# Designing a nanobody against an Atheliaceae DUF7053 protein

A largely oily protein surface poses a problem of fit: a binder has to displace water from nonpolar side chains without crowding them or stranding nearby polar groups. This site, on a DUF7053 domain-containing protein from Atheliaceae, spreads such chemistry across helices, strands and loops.

Target sequence: MSFLYSTHAVQKRTLLPAGTTRETALAALHNHRLLIKLNPLVVSCDPISDSACGSTRCYDIEDRIYLLPGKLWPSAVRYTGDFTDEVDGVRVVTHAPMGFEGRAKWSVEEVEGALAIVEDATLRCPVFLMPFIKATSKSSHDKMHASLTEKIEKQEVHD

Starting nanobody: QVQLVESGGGLVQAGDSLRLSCAASGLTLSSSVNGWFRQAPGREREFVASISTDGTKTYGTDSVKGRFAISRDNAKNTMYLQMNSLKPEDTAVYYCAAIFFGSPFVAKEYWGQGTQVTVSS

Predicted structure:
């Protein structure tokens, strides 16, 4: 099936707590499972292949969805995430059903003497779904940044 | 078991109206984005109209704007496509769909089996 597609872009910068080291922030961004599980719907993430090209690692990811109200009739949706570590952060490419494609760069930057997590992301999806995506985008990214910042503050950045 | 069942198709003349229905079981339409799609012979399935999860926003492809309207009756767990001023170009198999989101970047679609609409001149 072919859809008309459009792209939604987000840029968000989140200051890290005072005293946070660059090493701790980078450890969080290089922990692929930590990043994947920032989404609370994820129920599994498994490496796909031993033959990663360069520094890219690929994962099979499964989210739980609910087809009935009240978290009833759980079902699943599977997608992939390709993680490429960089000196200052990580790049992520996701592929999901209906031709969804996400691209994100997460980095650690210094902002006025403090460290920040910076996310630059795009999502390509069917146009008819774009209003739903735009309506939920800010809340979803705010929640991800808050969860990530909490992990970094607590130094819960290693498996 | 998840099932979407379309009904209301048929043979009509240009200028006529039809209302398609899509009854859902095993899923709740008001928990998903709902849509209608169509496939004419020799063409790929194309988007027709959609309604947001909360029912407050609808979208339609340009060729049907002003003529087709999507709606939903949550009590019956049924969505509709009101098709007015039908043209021969609207001849196709019409499919309903429900789209559920996992993360904001991830969706899963459920499809009906389709209903034939044929518009003669």
């Amino acid at each position: 099936m072919s859809f008309l597609y459009s792209t939604h872009a987000v840029q968000k910068r989140t200051l890290l707590p005072a005293g946070t080291t660059r090493e701790t922030a980078l450890a969080a961004l290089h922990n692929h499972r930590l990043l994947i599980k920032l989404n609370p719907l994820v129920v599994s993430c498994d490496p796909i292949s031993d033959s990663a090209c360069g520094s890219t690692r690929c994962y099979d990811i499964e989210d739980r969805i609910y087809l009935l109200p009240g978290k009833l009739w759980p079902s699943a949706v599977r997608y992939t995430g390709d993680f490429t570590d960089e000196v200052d952060g990580v790049r992520v490419v996701t592929h999901a059903p209906m031709g969804f494609e996400g691209r994100a760069k997460w980095s650690v930057e210094e902002v006025e003497g403090a460290l920040a997590i910076v996310e630059d992301a795009t999502l390509r999806c069917p146009v008819f779904l774009m209003p739903f995506i735009k309506a939920t985008s800010k809340s979803s990214h705010d929640k991800m940044h808050a969860s990530l910042t909490e992990k970094i503050e607590k130094q819960e950045v290693h498996d | 078991q998840v099932q979407l069942v379309e009904s209301g198709g048929g043979l009509v003349q240009a200028g006529d109206s039809l209302r398609l229905s899509c009854a859902a079981s095993g899923l709740t339409l008001s928990s998903s984005v709902n849509g209608w799609f169509r496939q004419a012979p020799g063409r790929e399935r194309e988007f027709v109209a959609s309604i947001s999860t909360d029912g407050t926003k609808t979208y339609g492809t340009d060729s049907v704007k002003g003529r087709f309207a999507i709606s939903r009756d949550n009590a019956k767990n049924t969505m509709y496509l009101q098709m007015n001023s039908l043209k021969p170009e609207d001849t196709a198999v019409y499919y309903c769909a429900a789209i559920f989101f996992g993360s904001p970047f991830v969706a899963k679609e459920y499809w009906g089996q389709g209903t034939q609409v044929t518009v003669s001149s």

All structures and binding outcomes here are model predictions, and experiments might show otherwise. Residues are numbered sequentially along each chain, not by an antibody scheme. Each trial is made on the running best and compared with it.

1. With I99→V installed, the nanobody is predicted to be a superior binder. This CDR3 residue lies against target M98, F128 and L129 both before and after losing a methyl group. The unchanged partners leave the gain unexplained, though valine may fit the hydrophobic patch more easily. The variant becomes the running best.

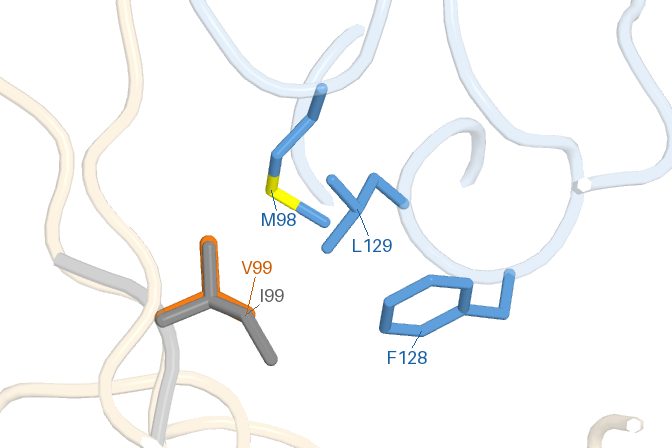
I99→V beside target M98, F128 and L129, with the old side chain gray, the new one orange and target residues blue. These views use one predicted model apiece and draw its polar contacts as dashes; the text follows the consensus of the predictions, so the two can differ.

2. Provided S50→I and A107→I are present, the binder's hold is expected to loosen greatly. Beforehand, S50 in CDR2 grazes target F128, and A107 in CDR3 rests on target F100. Afterward, the binder cannot be placed reliably. Added bulk may crowd the interface, but either replacement could be responsible.

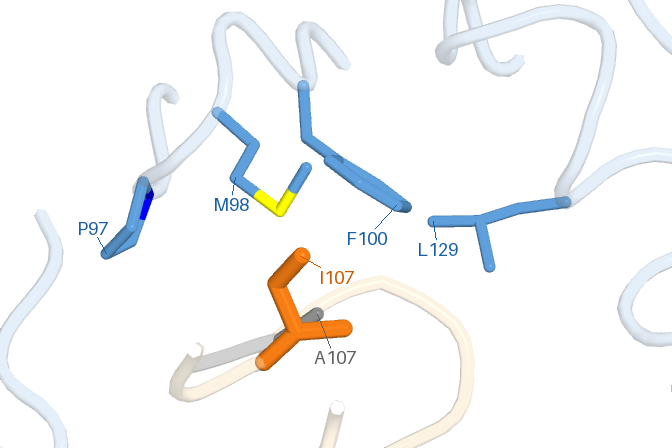
A107→I with target P97, M98, F100 and L129.

3. All told, the variant with V106→I and K108→R in CDR3 is predicted to bind far more weakly. I106 retains valine's partners, target V77, Y79 and A96. R108 stays against target V77 and hydrogen bonds to target S75 and the A76 backbone, but gives up lysine's contact with target I65. The new bonds may not repay the lost packing, although neither replacement is tested alone.

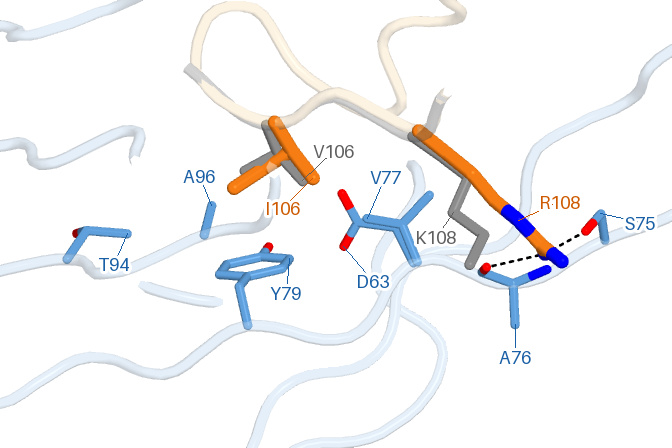
V106→I and K108→R with target S75, A76, V77, Y79 and A96.

4. Introduced together into CDR3, F101→L and F105→Y are a large setback for predicted binding. L101 keeps target L129, F132 and I133 but loses target F100. Y105 leaves target T94, retains L123, and reaches target F100, I133, H141 and S137, hydrogen bonding to the last. Elsewhere, binder S52 and S103 gain interactions, while binder P104 parts from target S140. A broader set of contacts need not mean a better fit.

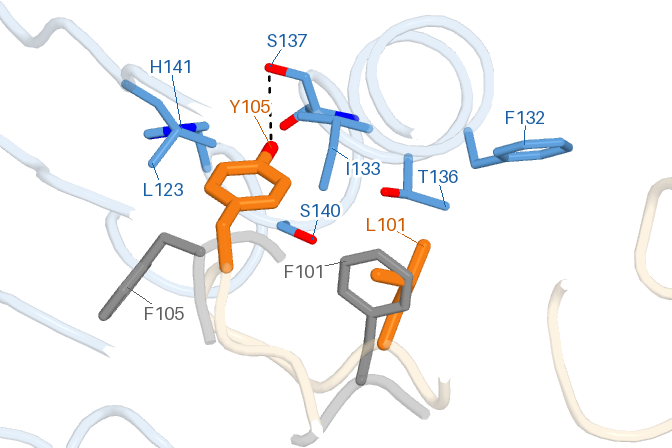
F101→L and F105→Y with target L123, F132, I133, S137 and H141.

5. Following K108→F, the modelled complex is much less stable. Lysine lies along target I65 and V77, whereas the phenylalanine variant has no dependable bound arrangement. Hydrophobic neighbours might seem to invite a ring, but this space perhaps suits a slender, flexible chain better.

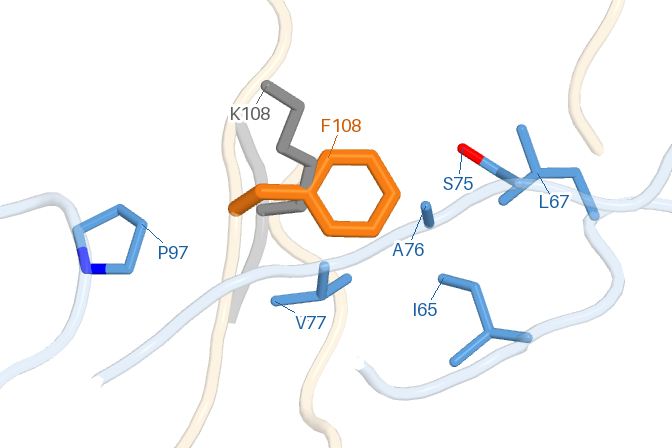
K108→F with target I65, L67, S75 and V77.

6. This trial makes L27→I in CDR1, and binding drops sharply, per the model. Leucine only brushes target L67 and L68, while isoleucine settles against L67. Branching nearer the backbone could disturb the binder's loop, but the contacts themselves do not explain the loss.

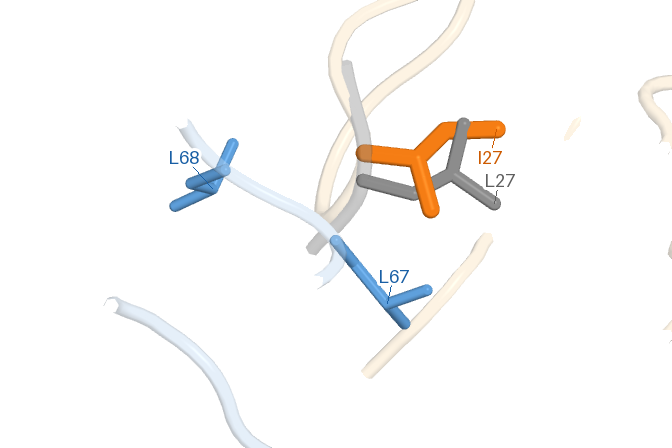
L27→I beside target L67 and L68.

7. With F101→L installed alone, the design is predicted to be a far inferior binder. The ring spans target F100, L129, F132 and I133, of which leucine keeps only I133. Binder S52 and Y59 pick up target F132 and binder T28 meets target P69, while binder P104 loses target S140. Leucine probably covers this hydrophobic cluster too poorly, which could also account for trial 4.

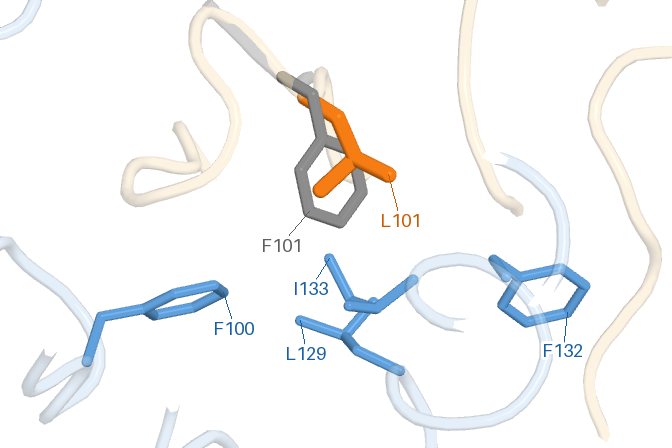
F101→L with target F100, L129, F132 and I133.

8. Provided F105→D is present, the binder's hold is expected to tighten. Phenylalanine touches target T94 and L123; aspartate keeps only L123, and T53 in the binder's CDR2 now meets target F132. No salt bridge appears, so the charge has no evident role. Perhaps the smaller side chain lets the binder settle differently. F105→D joins I99→V in the running best.

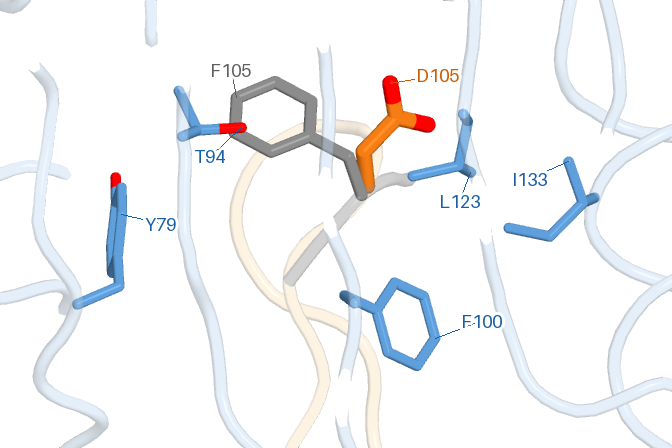
F105→D with target Y79, T94, F100, L123 and I133.

9. All told, the variant with F101→L and Y110→L binds much more weakly in the model. Position 101 again loses target F100. In CDR3, Y110 rests on target L67 and hydrogen bonds to target S75, while leucine lacks the hydroxyl and scarcely reaches L67. Binder T28 also loses its backbone hydrogen bond with target L67, and binder S103 loses interactions with target N39 and D63. Since F101→L is damaging alone, the cost of Y110→L remains uncertain.

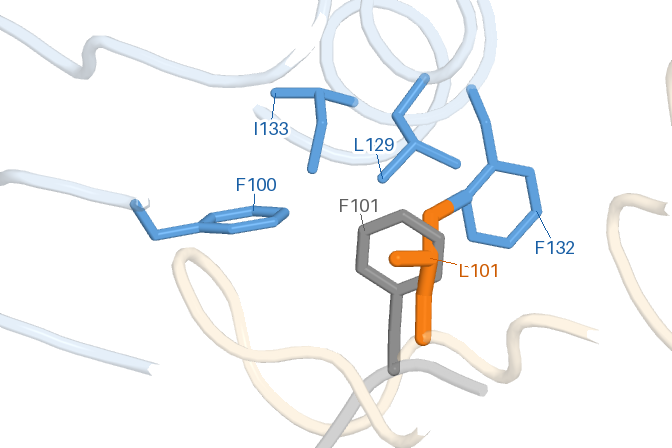
F101→L amid target F100, L129, F132 and I133.

10. Introduced into CDR3, G102→A and P104→V are an improvement for predicted binding. Glycine only skims target L41, D63 and I65, whereas alanine sits against D63. V104 keeps proline's contact with target S140 and adds target I133. This extra packing plausibly outweighs binder S103 losing its packing with target N39 and its hydrogen bonding to target D63. Neither replacement can be credited separately, and both enter the running best.

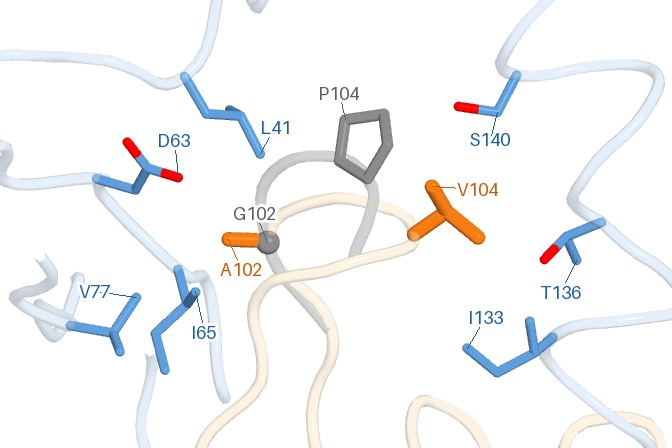
G102→A and P104→V with target L41, D63, I65, I133 and S140.

11. Following L27→R, the complex is predicted to be far less stable. Leucine's light contact with target L67 and L68 gives way to a binder with no reliable placement. Since isoleucine also fares badly here, leucine's particular shape may help organise CDR1.

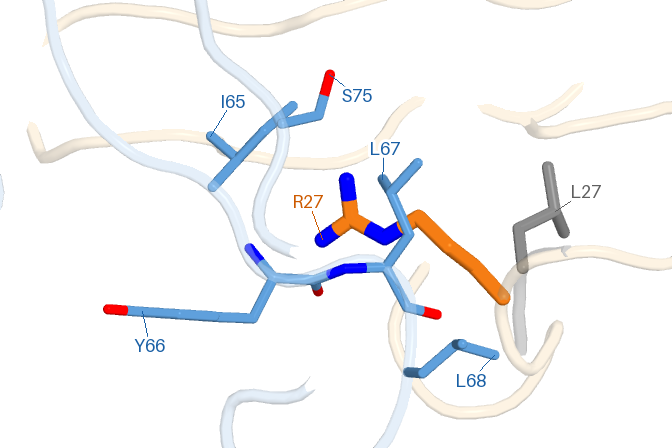
L27→R, laid onto the earlier design's pose, near target Y66, L67 and L68.

12. This trial combines L27→D and S50→D, and computed binding falls steeply. The original residues lie at the fringe of contact, L27 by target L67 and L68, and S50 by target F128. The variant yields no trustworthy arrangement to inspect. Stripping water from carboxylates beside oily groups is a plausible cost at either position.

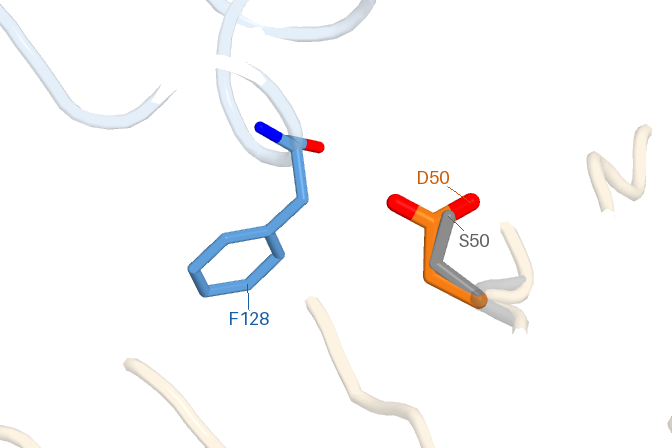
S50→D, overlaid on the earlier design's pose, beside target F128.

13. With E109→Y installed, the nanobody is expected to prove a much poorer binder. This CDR3 glutamate leans on target M98, and with tyrosine the model finds no convincing complex. The ring may be too bulky, or the charge may support the loop; the contacts cannot distinguish these possibilities.

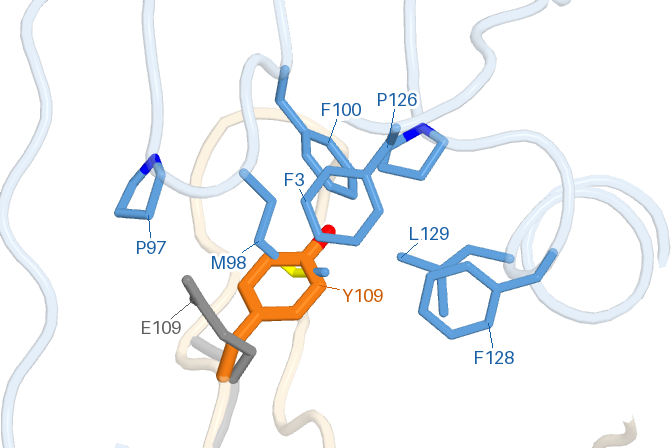
E109→Y, superimposed on the earlier design's pose, near target F3, P97, M98 and F128.

14. Provided F101→L and S103→N are present, the predicted hold loosens greatly. N103 in CDR3 sits more firmly against target N39 than serine does, but L101 loses target F100 and L129, and binder A102 leaves target D63. New contacts from binder E44 to target S2, and from binder S52 and Y59 to target F132, apparently do not compensate. The missing ring could explain the result without any harm from asparagine.

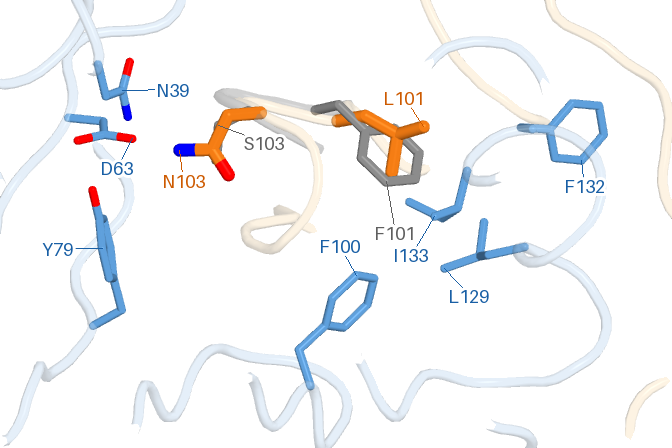
F101→L and S103→N with target N39, D63, F100, L129 and F132.

15. All told, the S103→Y variant is computed to bind far more weakly. Serine hardly meets target N39, whereas tyrosine lies against target N39 and P40. Meanwhile, binder K108 loses target I65, suggesting that making room for the ring shifts another part of CDR3.

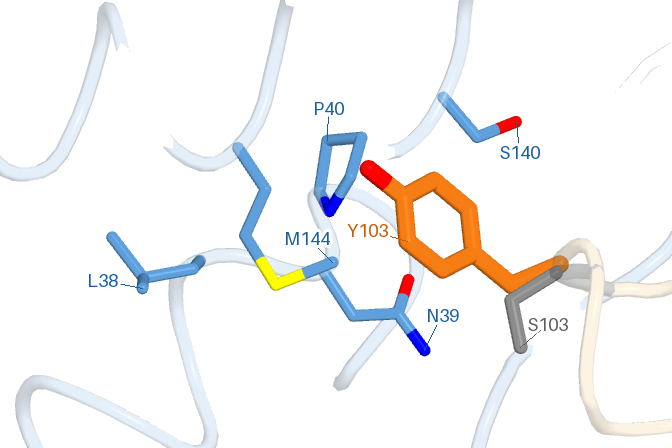
S103→Y with target L38, N39, P40, S140 and M144.

16. Introduced into CDR2, Y59→D is a roughly neutral change for predicted binding. Tyrosine's contact with target P131 disappears, and aspartate finds no lasting partner. Binder V33 gains target F128, and binder E44 hydrogen bonds to target S2. Either these offset the loss or the original contact matters little. The running best keeps Y59.

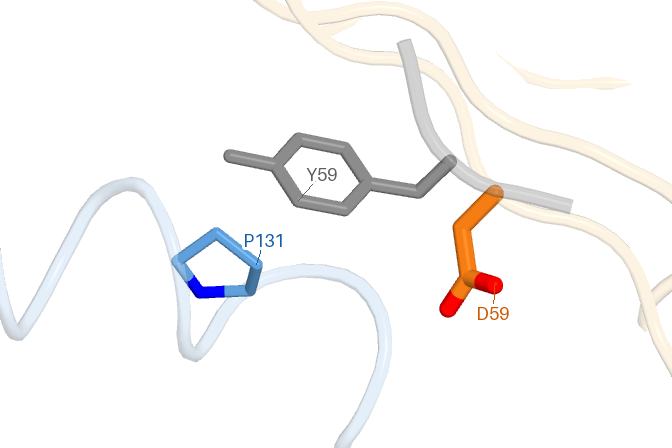
Y59→D beside target P131.

17. Following S103→P, the modelled complex is much less stable. Serine makes only glancing contact with target N39, yet the proline variant cannot be positioned with confidence. Proline restricts the backbone and removes an amide hydrogen, so it may, like tyrosine, distort this stretch of CDR3.

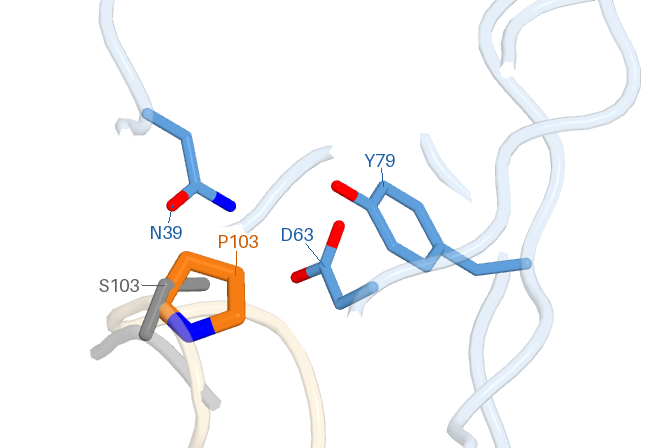
S103→P with target N39, D63 and Y79.

18. This trial makes Y59→S, and binding holds about steady, per the model. Like aspartate, serine gives up target P131 without finding a consistent partner, suggesting that this contact contributes little. The replacement is not carried forward.

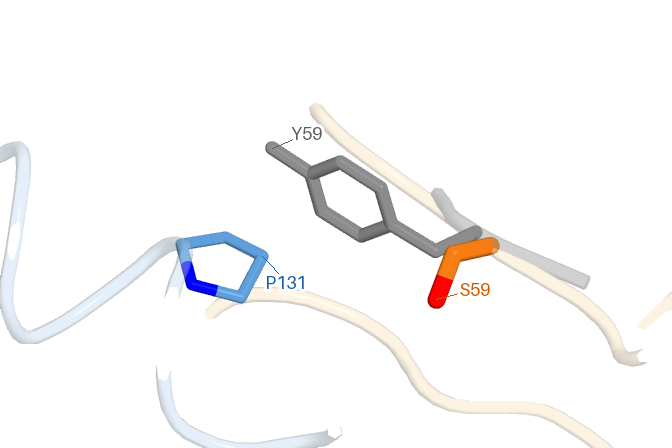
Y59→S beside target P131.

The overall best design emerges from trial 10 and carries I99→V, G102→A, P104→V and F105→D, all in CDR3. Its predicted binding is far better than the starting nanobody's, and its interface is modelled with confidence.

Final sequence: QVQLVESGGGLVQAGDSLRLSCAASGLTLSSSVNGWFRQAPGREREFVASISTDGTKTYGTDSVKGRFAISRDNAKNTMYLQMNSLKPEDTAVYYCAAVFFASVDVAKEYWGQGTQVTVSS

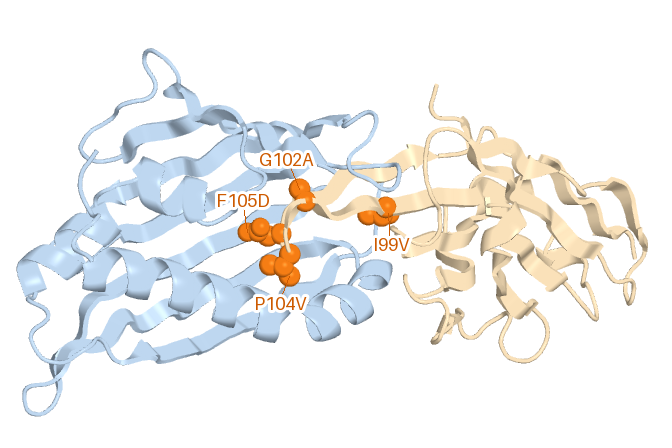
The whole final complex, with the target pale blue, the binder pale orange and side chains that differ from the start as orange spheres.

The predictions favor a binder whose CDR3 fits the target's hydrophobic surface closely. They prefer phenylalanine over leucine at binder position 101, spanning target F100, L129, F132 and I133, and a compact valine at 99 against target M98, F128 and L129. They also favor small nonpolar residues at binder 102 and 104, tested as a pair, and aspartate over phenylalanine at 105. Binder K108 and E109 do better as flexible, charged chains than as rings.

Around this core, binder V106 and A107 supply nonpolar packing, while binder T28 and Y110 hydrogen bond to target L67 and S75, respectively. Framework F37, F47 and W111 together cover target M1, F3 and F128. No trial isolates these supporting contributions.

Binder position 59 tolerates smaller polar residues, but light contact does not guarantee such freedom: the predictions favor keeping binder L27 and S103. They argue against isoleucine or arginine at 27, tyrosine or proline at 103 and, less certainly, added bulk at 50 and 107 or negative charge at 50.